Our target is a PadR family transcriptional regulator from Sphingomonas, possibly just one domain of it. The site is mostly helical, with neighbouring strands and loops, and the binder is a nanobody.

Target sequence: MSDAATARFKRGAAEALRQELRRGTLVLAALAVLREERNGTAVREALAAGGVDIEDGALYPMLRRLEEQGMLTSEWRLEGSRNKRFYILTELGASTYASLVDEWQRQTAGLQHLIRKVEP

Starting nanobody: QVQLQESGGGSVQAGGSLRLSCVASGSISGINEMDWYRQAPGKQRELVAGIFRNGTTIYGDFVKGRFTISRDNAKNTVYLQMDSLKPEDTAVYYCAALVGTKSRAAKWYWGHGTQVTVSS

Numbering runs sequentially along each chain, not by an antibody scheme. Every structure and outcome here is computed, with nothing measured at the bench. Each variant makes swaps in the best nanobody so far, which we call the parent.

## K102G and W108R

We begin in CDR3, where Lys102 has no steady partner and Trp108 rests against target Arg35, hydrogen-bonding to its backbone. We flag this pair as probably indistinguishable from the parent, which stays. Arg108 puts like charges together, while Gly102 gains a backbone hydrogen bond with target Glu91, so the effects may cancel.

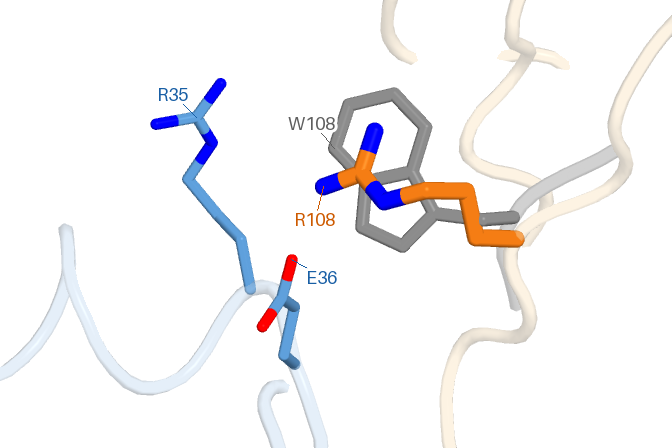
W108R beside target Arg35 and Glu36, with the old side chain gray, the new one orange and target residues blue. Throughout, dashed lines are the polar contacts of just the one model drawn; some don't hold up in repeat predictions, and the text doesn't count them.

## N32D and G100P

Asn32 in CDR1 touches target Ala94, and Gly100 in CDR3 grazes target Glu91. If tested, this variant should come out behind the parent. It has no reliable modelled placement. Aspartate may repel Glu91, or proline may constrain the loop.

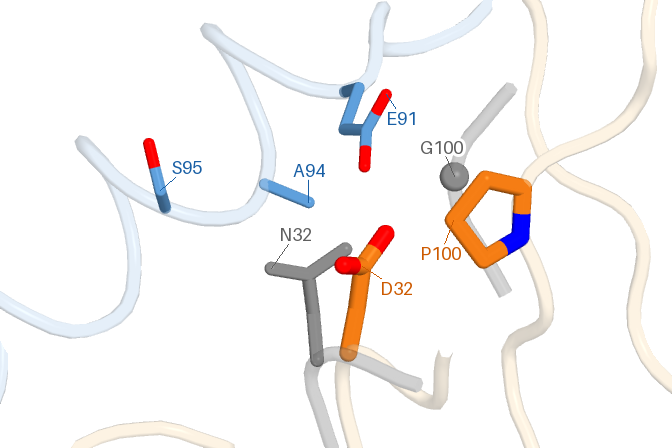
N32D and G100P near target Glu91, Ala94 and Ser95.

## N32Y and S103G

Again we swap Asn32, which touches target Ala94, now alongside CDR3's Ser103, which has no steady contact. The prediction is an improvement, and both swaps carry forward. Tyr32 hydrogen-bonds to target Glu91 and lies across Glu91, Ala94 and Ser95, while Gly103 only brushes Glu91. The ring is the likelier contributor, though neither swap is isolated.

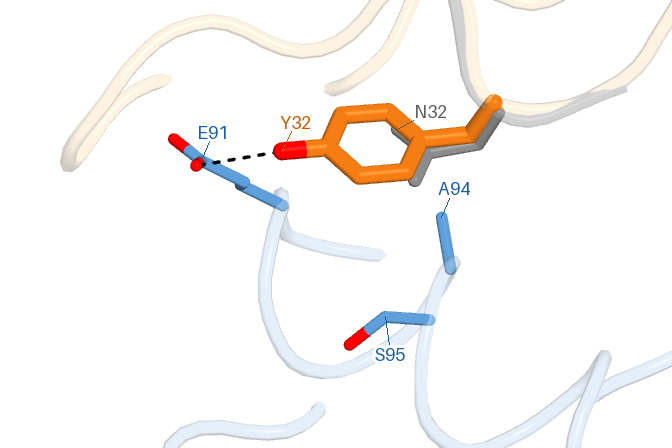
N32Y against target Glu91, Ala94 and Ser95.

## E33F

Glu33 in CDR1 leans on target Arg35 and forms a salt bridge with it. Phenylalanine here is flagged as probably far looser than the parent. The model cannot place it confidently, presumably because a bulky, neutral ring cannot replace the charge pair.

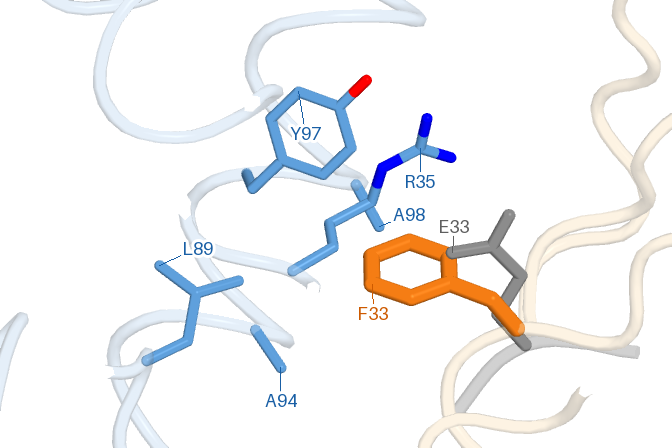
E33F near target Arg35, Leu89 and Tyr97.

## T101G and K107R

In CDR3, Thr101 skims target Glu91 and Lys107 has no steady partner. This variant should test level with the parent, which we keep. Neither position changes its contacts. Binder Arg104 gains contact with target Thr90 and a backbone hydrogen bond with Glu91, without apparent benefit.

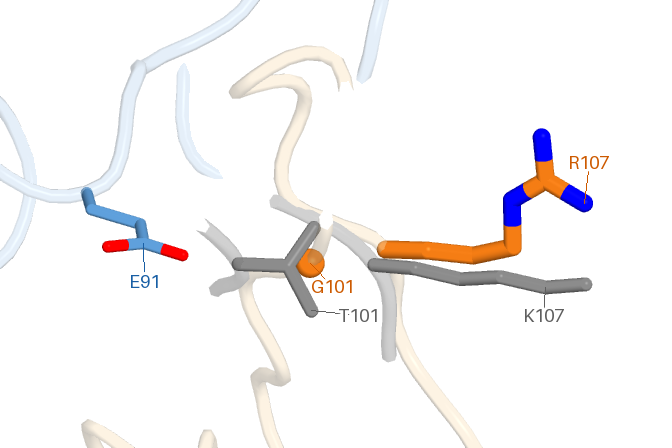
T101G and K107R with target Glu91.

## E33D and A106T

Glu33 holds the salt bridge to target Arg35, and CDR3's Ala106 pairs backbones with target Leu89. We get a large predicted regression, with no dependable pose. Aspartate may be too short for the bridge, or branched threonine may disturb the backbone pairing.

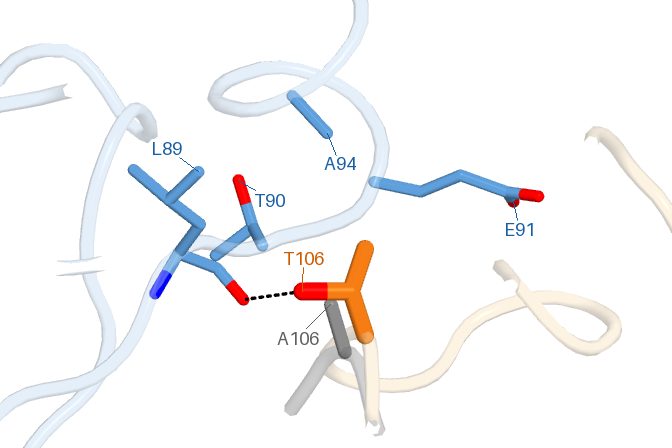
A106T near target Leu89, Thr90 and Glu91.

## F52A

Phe52 in CDR2 nestles against target Tyr97, Ala98 and Val101. Alanine probably binds far more loosely than the parent. No convincing complex emerges, which suggests that this hydrophobic patch needs more cover than a methyl group provides.

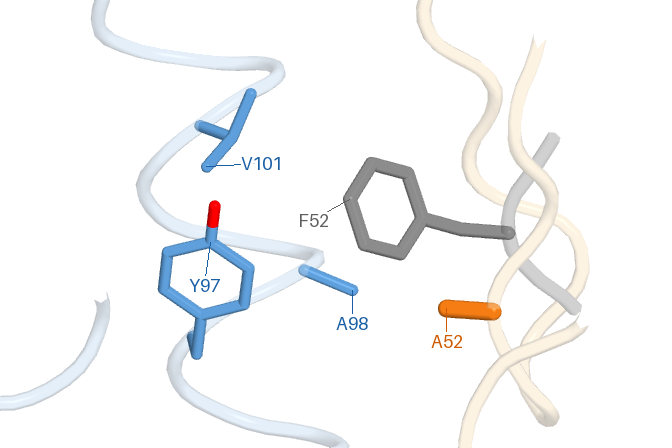
F52A facing target Tyr97, Ala98 and Val101.

## F52Y and N54D

Phe52 covers that same patch, while nearby Asn54 lightly meets target Ala98, Ser99 and Asp102. We expect this pair to fall far behind the parent. Its placement is uncertain. The added hydroxyl may not fit, or the new acid may repel Asp102.

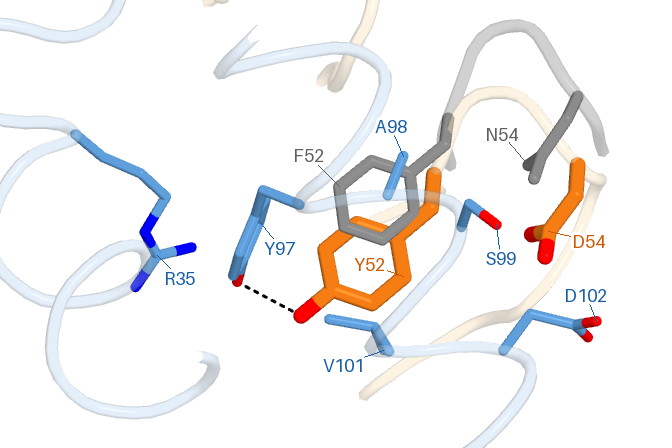
F52Y and N54D near target Tyr97, Ala98, Val101 and Asp102.

## Y32H and N54H

Tyr32 bonds to target Glu91 and covers Ala94 and Ser95; Asn54 skims the helix around target Ala98. The computed result is a step back from the parent. His32 keeps Glu91 and Ala94 but loses the hydrogen bond and Ser95. That loss may outweigh His54 settling on Ala98 and new links from binder Asp35 to target Arg35 and binder Thr56 to target Asp102.

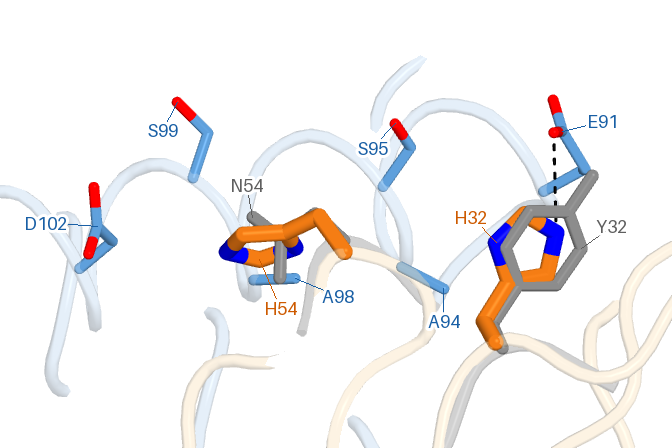
Y32H and N54H along target Glu91, Ala94, Ser95 and Ala98.

## Y32D

Now we swap only Tyr32, with its hold on target Glu91, Ala94 and Ser95. We flag this as probably looser than the parent. Asp32 retains just Ala94, plausibly because it is short and cannot donate a hydrogen bond to glutamate.

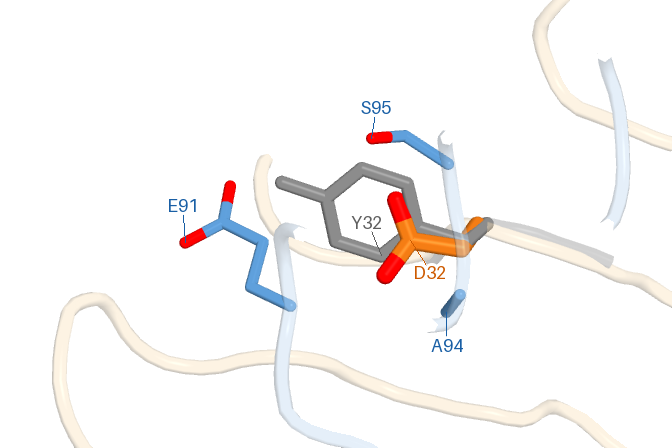
Y32D beside target Glu91, Ala94 and Ser95.

## I58K

Ile58 in CDR2 makes glancing contact with target Val101 and Gln105. If tested, lysine should come out ahead, so this becomes the parent. Yet Lys58 sits near the like charge of target Arg35, and binder Trp108 loses its hydrogen bond there. The benefit may be indirect: binder Ser29 now hydrogen-bonds to target Glu91, binder Arg104 pairs backbones with it, and binder Leu98 reaches target Ala94.

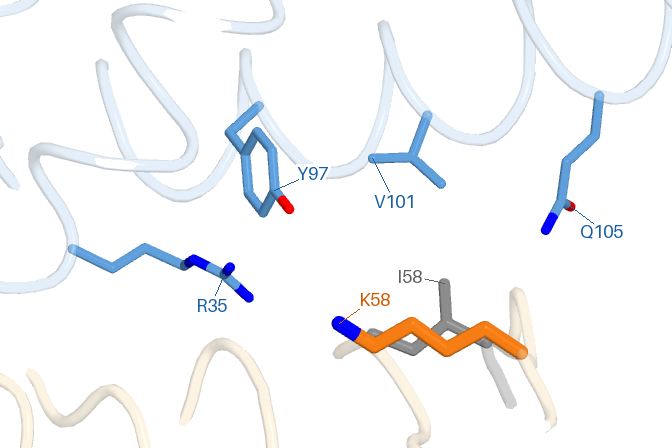
I58K near target Arg35, Val101 and Gln105.

## T101G

In this parent, binder Thr101 has no steady target contact. The swap is a large predicted regression. Gly101 has no partner either, but Ser29 loses target Glu91, Tyr32 loses target Ser95 and Leu98 loses target Ala94. Glycine may loosen CDR3, although the earlier parent tolerated it alongside K107R, so context seems to matter.

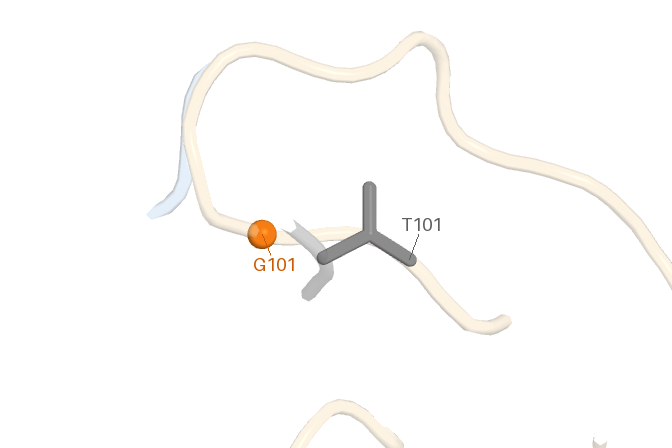
T101G, with no target residue close enough to draw.

## Y32L and A105G

Tyr32 spans target Glu91, Ala94 and Ser95, while CDR3's Ala105 brushes target Ile88 through Glu91. This variant is probably far looser than the parent. Leu32 loses Ser95 and cannot make the hydrogen bond. Binder Ser29 and Arg104 also release Glu91, with Arg104 turning toward target Glu75 and Arg77. Glycine may let the loop shift, so either swap could be responsible.

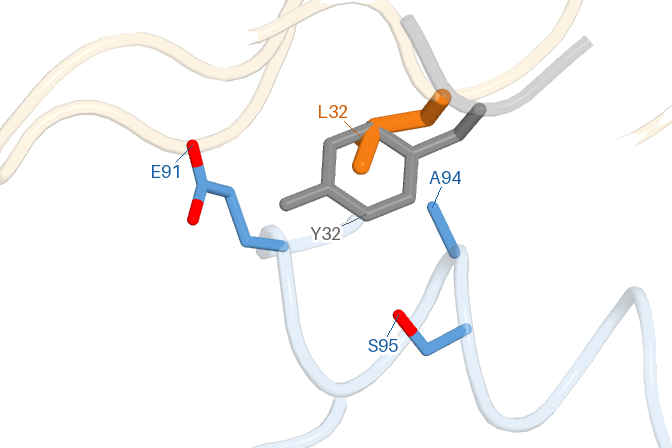
Y32L against target Glu91, Ala94 and Ser95.

## Y32V

Valine alone replaces Tyr32, the ring bonded to target Glu91. It should test far behind the parent. The model finds no trustworthy pose, perhaps because valine has neither tyrosine's reach nor its hydroxyl.

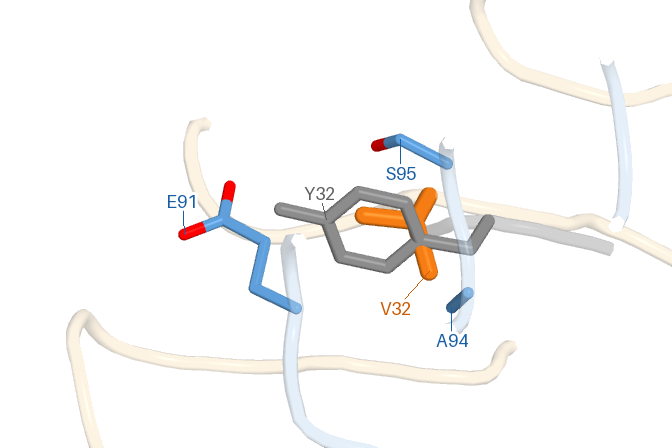
Y32V near target Glu91, Ala94 and Ser95.

## Y32T and L98M

Tyr32 covers target Glu91, Ala94 and Ser95, and CDR3's Leu98 touches target Arg35 and Ala94. The prediction is a steep drop from the parent. Met98 keeps both partners, but Thr32 keeps only Ala94, making it the likelier cause. Binder Ser29 and Arg104 lose their bonds to Glu91, though binder Arg53 gains a salt bridge there.

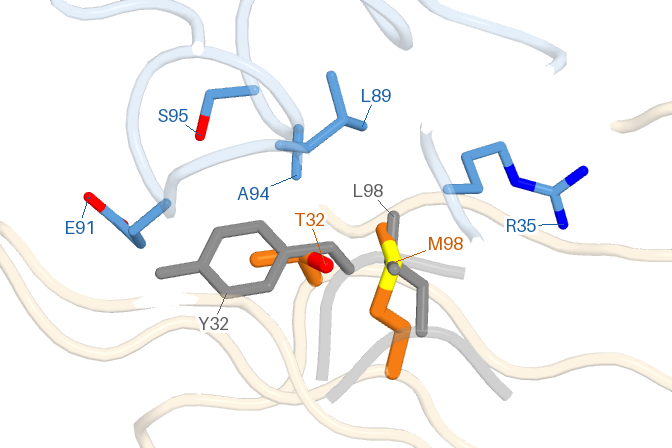
Y32T and L98M near target Arg35, Glu91 and Ala94.

## R53S and K102G

Neither Arg53 in CDR2 nor Lys102 in CDR3 has a steady target contact. We flag the pair as probably tighter than the parent, and both carry forward. Ser53 grazes target Ala98 and Gly102 grazes target Glu91. Binder Asn54 now rests on Ala98 and hydrogen-bonds to its backbone, and binder Thr56 bonds to target Asp102, while Trp108 slips off target Arg35 and Glu36. Shedding long side chains may let CDR2 settle closer, but we cannot credit either swap alone.

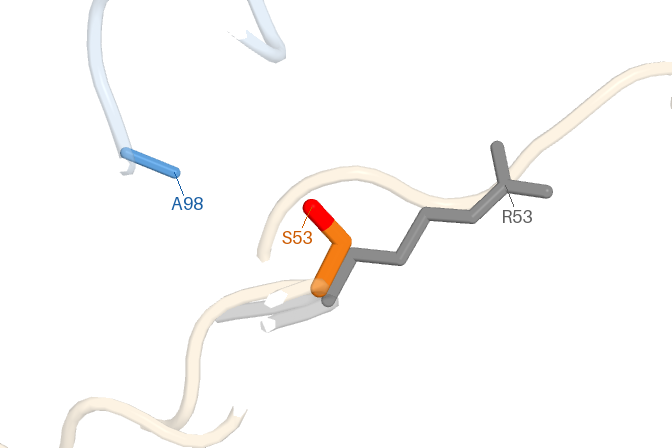
R53S beside target Ala98.

## G30Q and Y32T

In CDR1, Gly30 skims target Glu91, to which Tyr32 is hydrogen-bonded. We expect this variant to trail the parent by a wide margin. Gln30 adds only slight contact, and Thr32 again holds just target Ala94, suggesting that a hydroxyl without reach is insufficient. Binder Asn54 also lies less snugly on target Ala98.

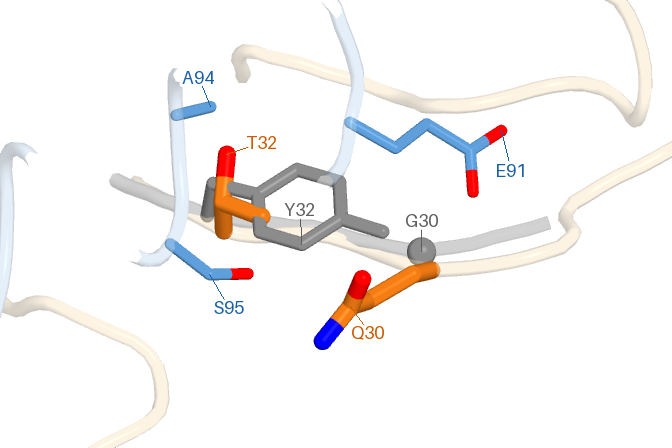
G30Q and Y32T near target Glu91, Ala94 and Ser95.

## N54L and G102E

Asn54 bonds to the backbone of target Ala98, and binder Gly102 brushes target Glu91. This is a predicted regression from the parent. Leu54 moves onto target Ser99 and Asp102, Glu102 finds no steady partner, and binder Thr57 loses its bond to target Gln105. Leucine's inability to hydrogen-bond may shift CDR2, or the new acid may repel Glu91.

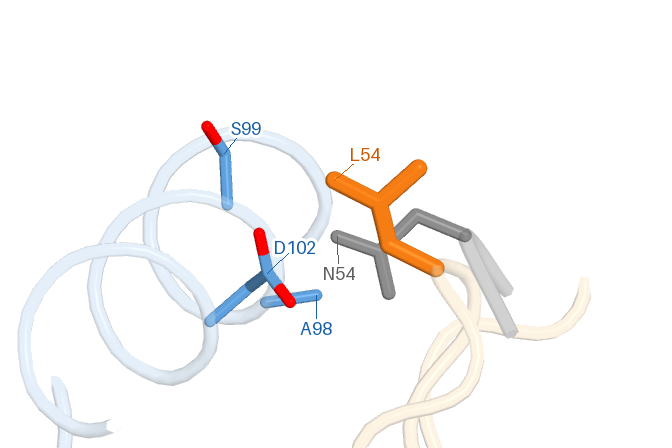
N54L near target Ala98, Ser99 and Asp102.

## What this target wants

The best design carries N32Y, R53S, I58K, K102G and S103G. It has a confidently modelled interface and is predicted to bind far better than the start.

Final nanobody: QVQLQESGGGSVQAGGSLRLSCVASGSISGIYEMDWYRQAPGKQRELVAGIFSNGTTKYGDFVKGRFTISRDNAKNTVYLQMDSLKPEDTAVYYCAALVGTGGRAAKWYWGHGTQVTVSS

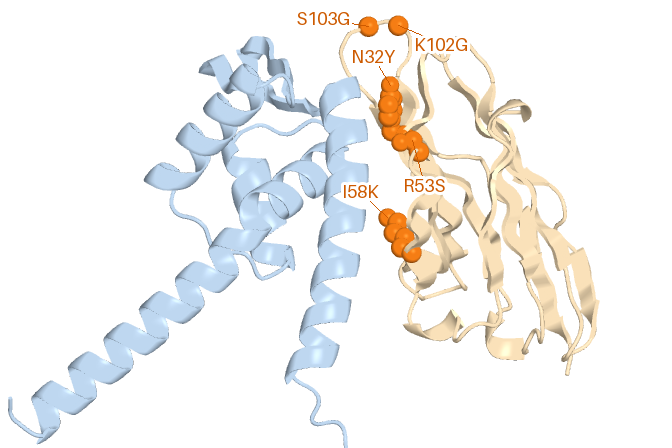
The final complex, with the target pale blue, the binder pale orange and side chains that differ from the start as orange spheres.

The predictions favor tyrosine at binder position 32, long enough to cover target Ala94 and Ser95 while donating a hydrogen bond to Glu91. They favor Glu33 to pair with target Arg35, and Phe52 to cover target Tyr97, Ala98 and Val101.

Around these, the preferred model uses small polar residues: binder Ser29 bonds to target Glu91, Asn54 to target Ala98, and Thr56 to target Asp102. Binder Leu98 supplies contact with target Arg35 and Ala94, while the backbones of binder Thr57, Arg104 and Ala106 engage target Gln105, Glu91 and Leu89, respectively. Lysine at binder 58 is favored, probably indirectly, as is the combination of small residues at 53, 102 and 103.

The predictions argue against smaller side chains at binder 32 or 52, losing the glutamate at 33, and glycine at 101 once Lys58 is present. More tentatively, they discourage new acids facing target Glu91 or Asp102.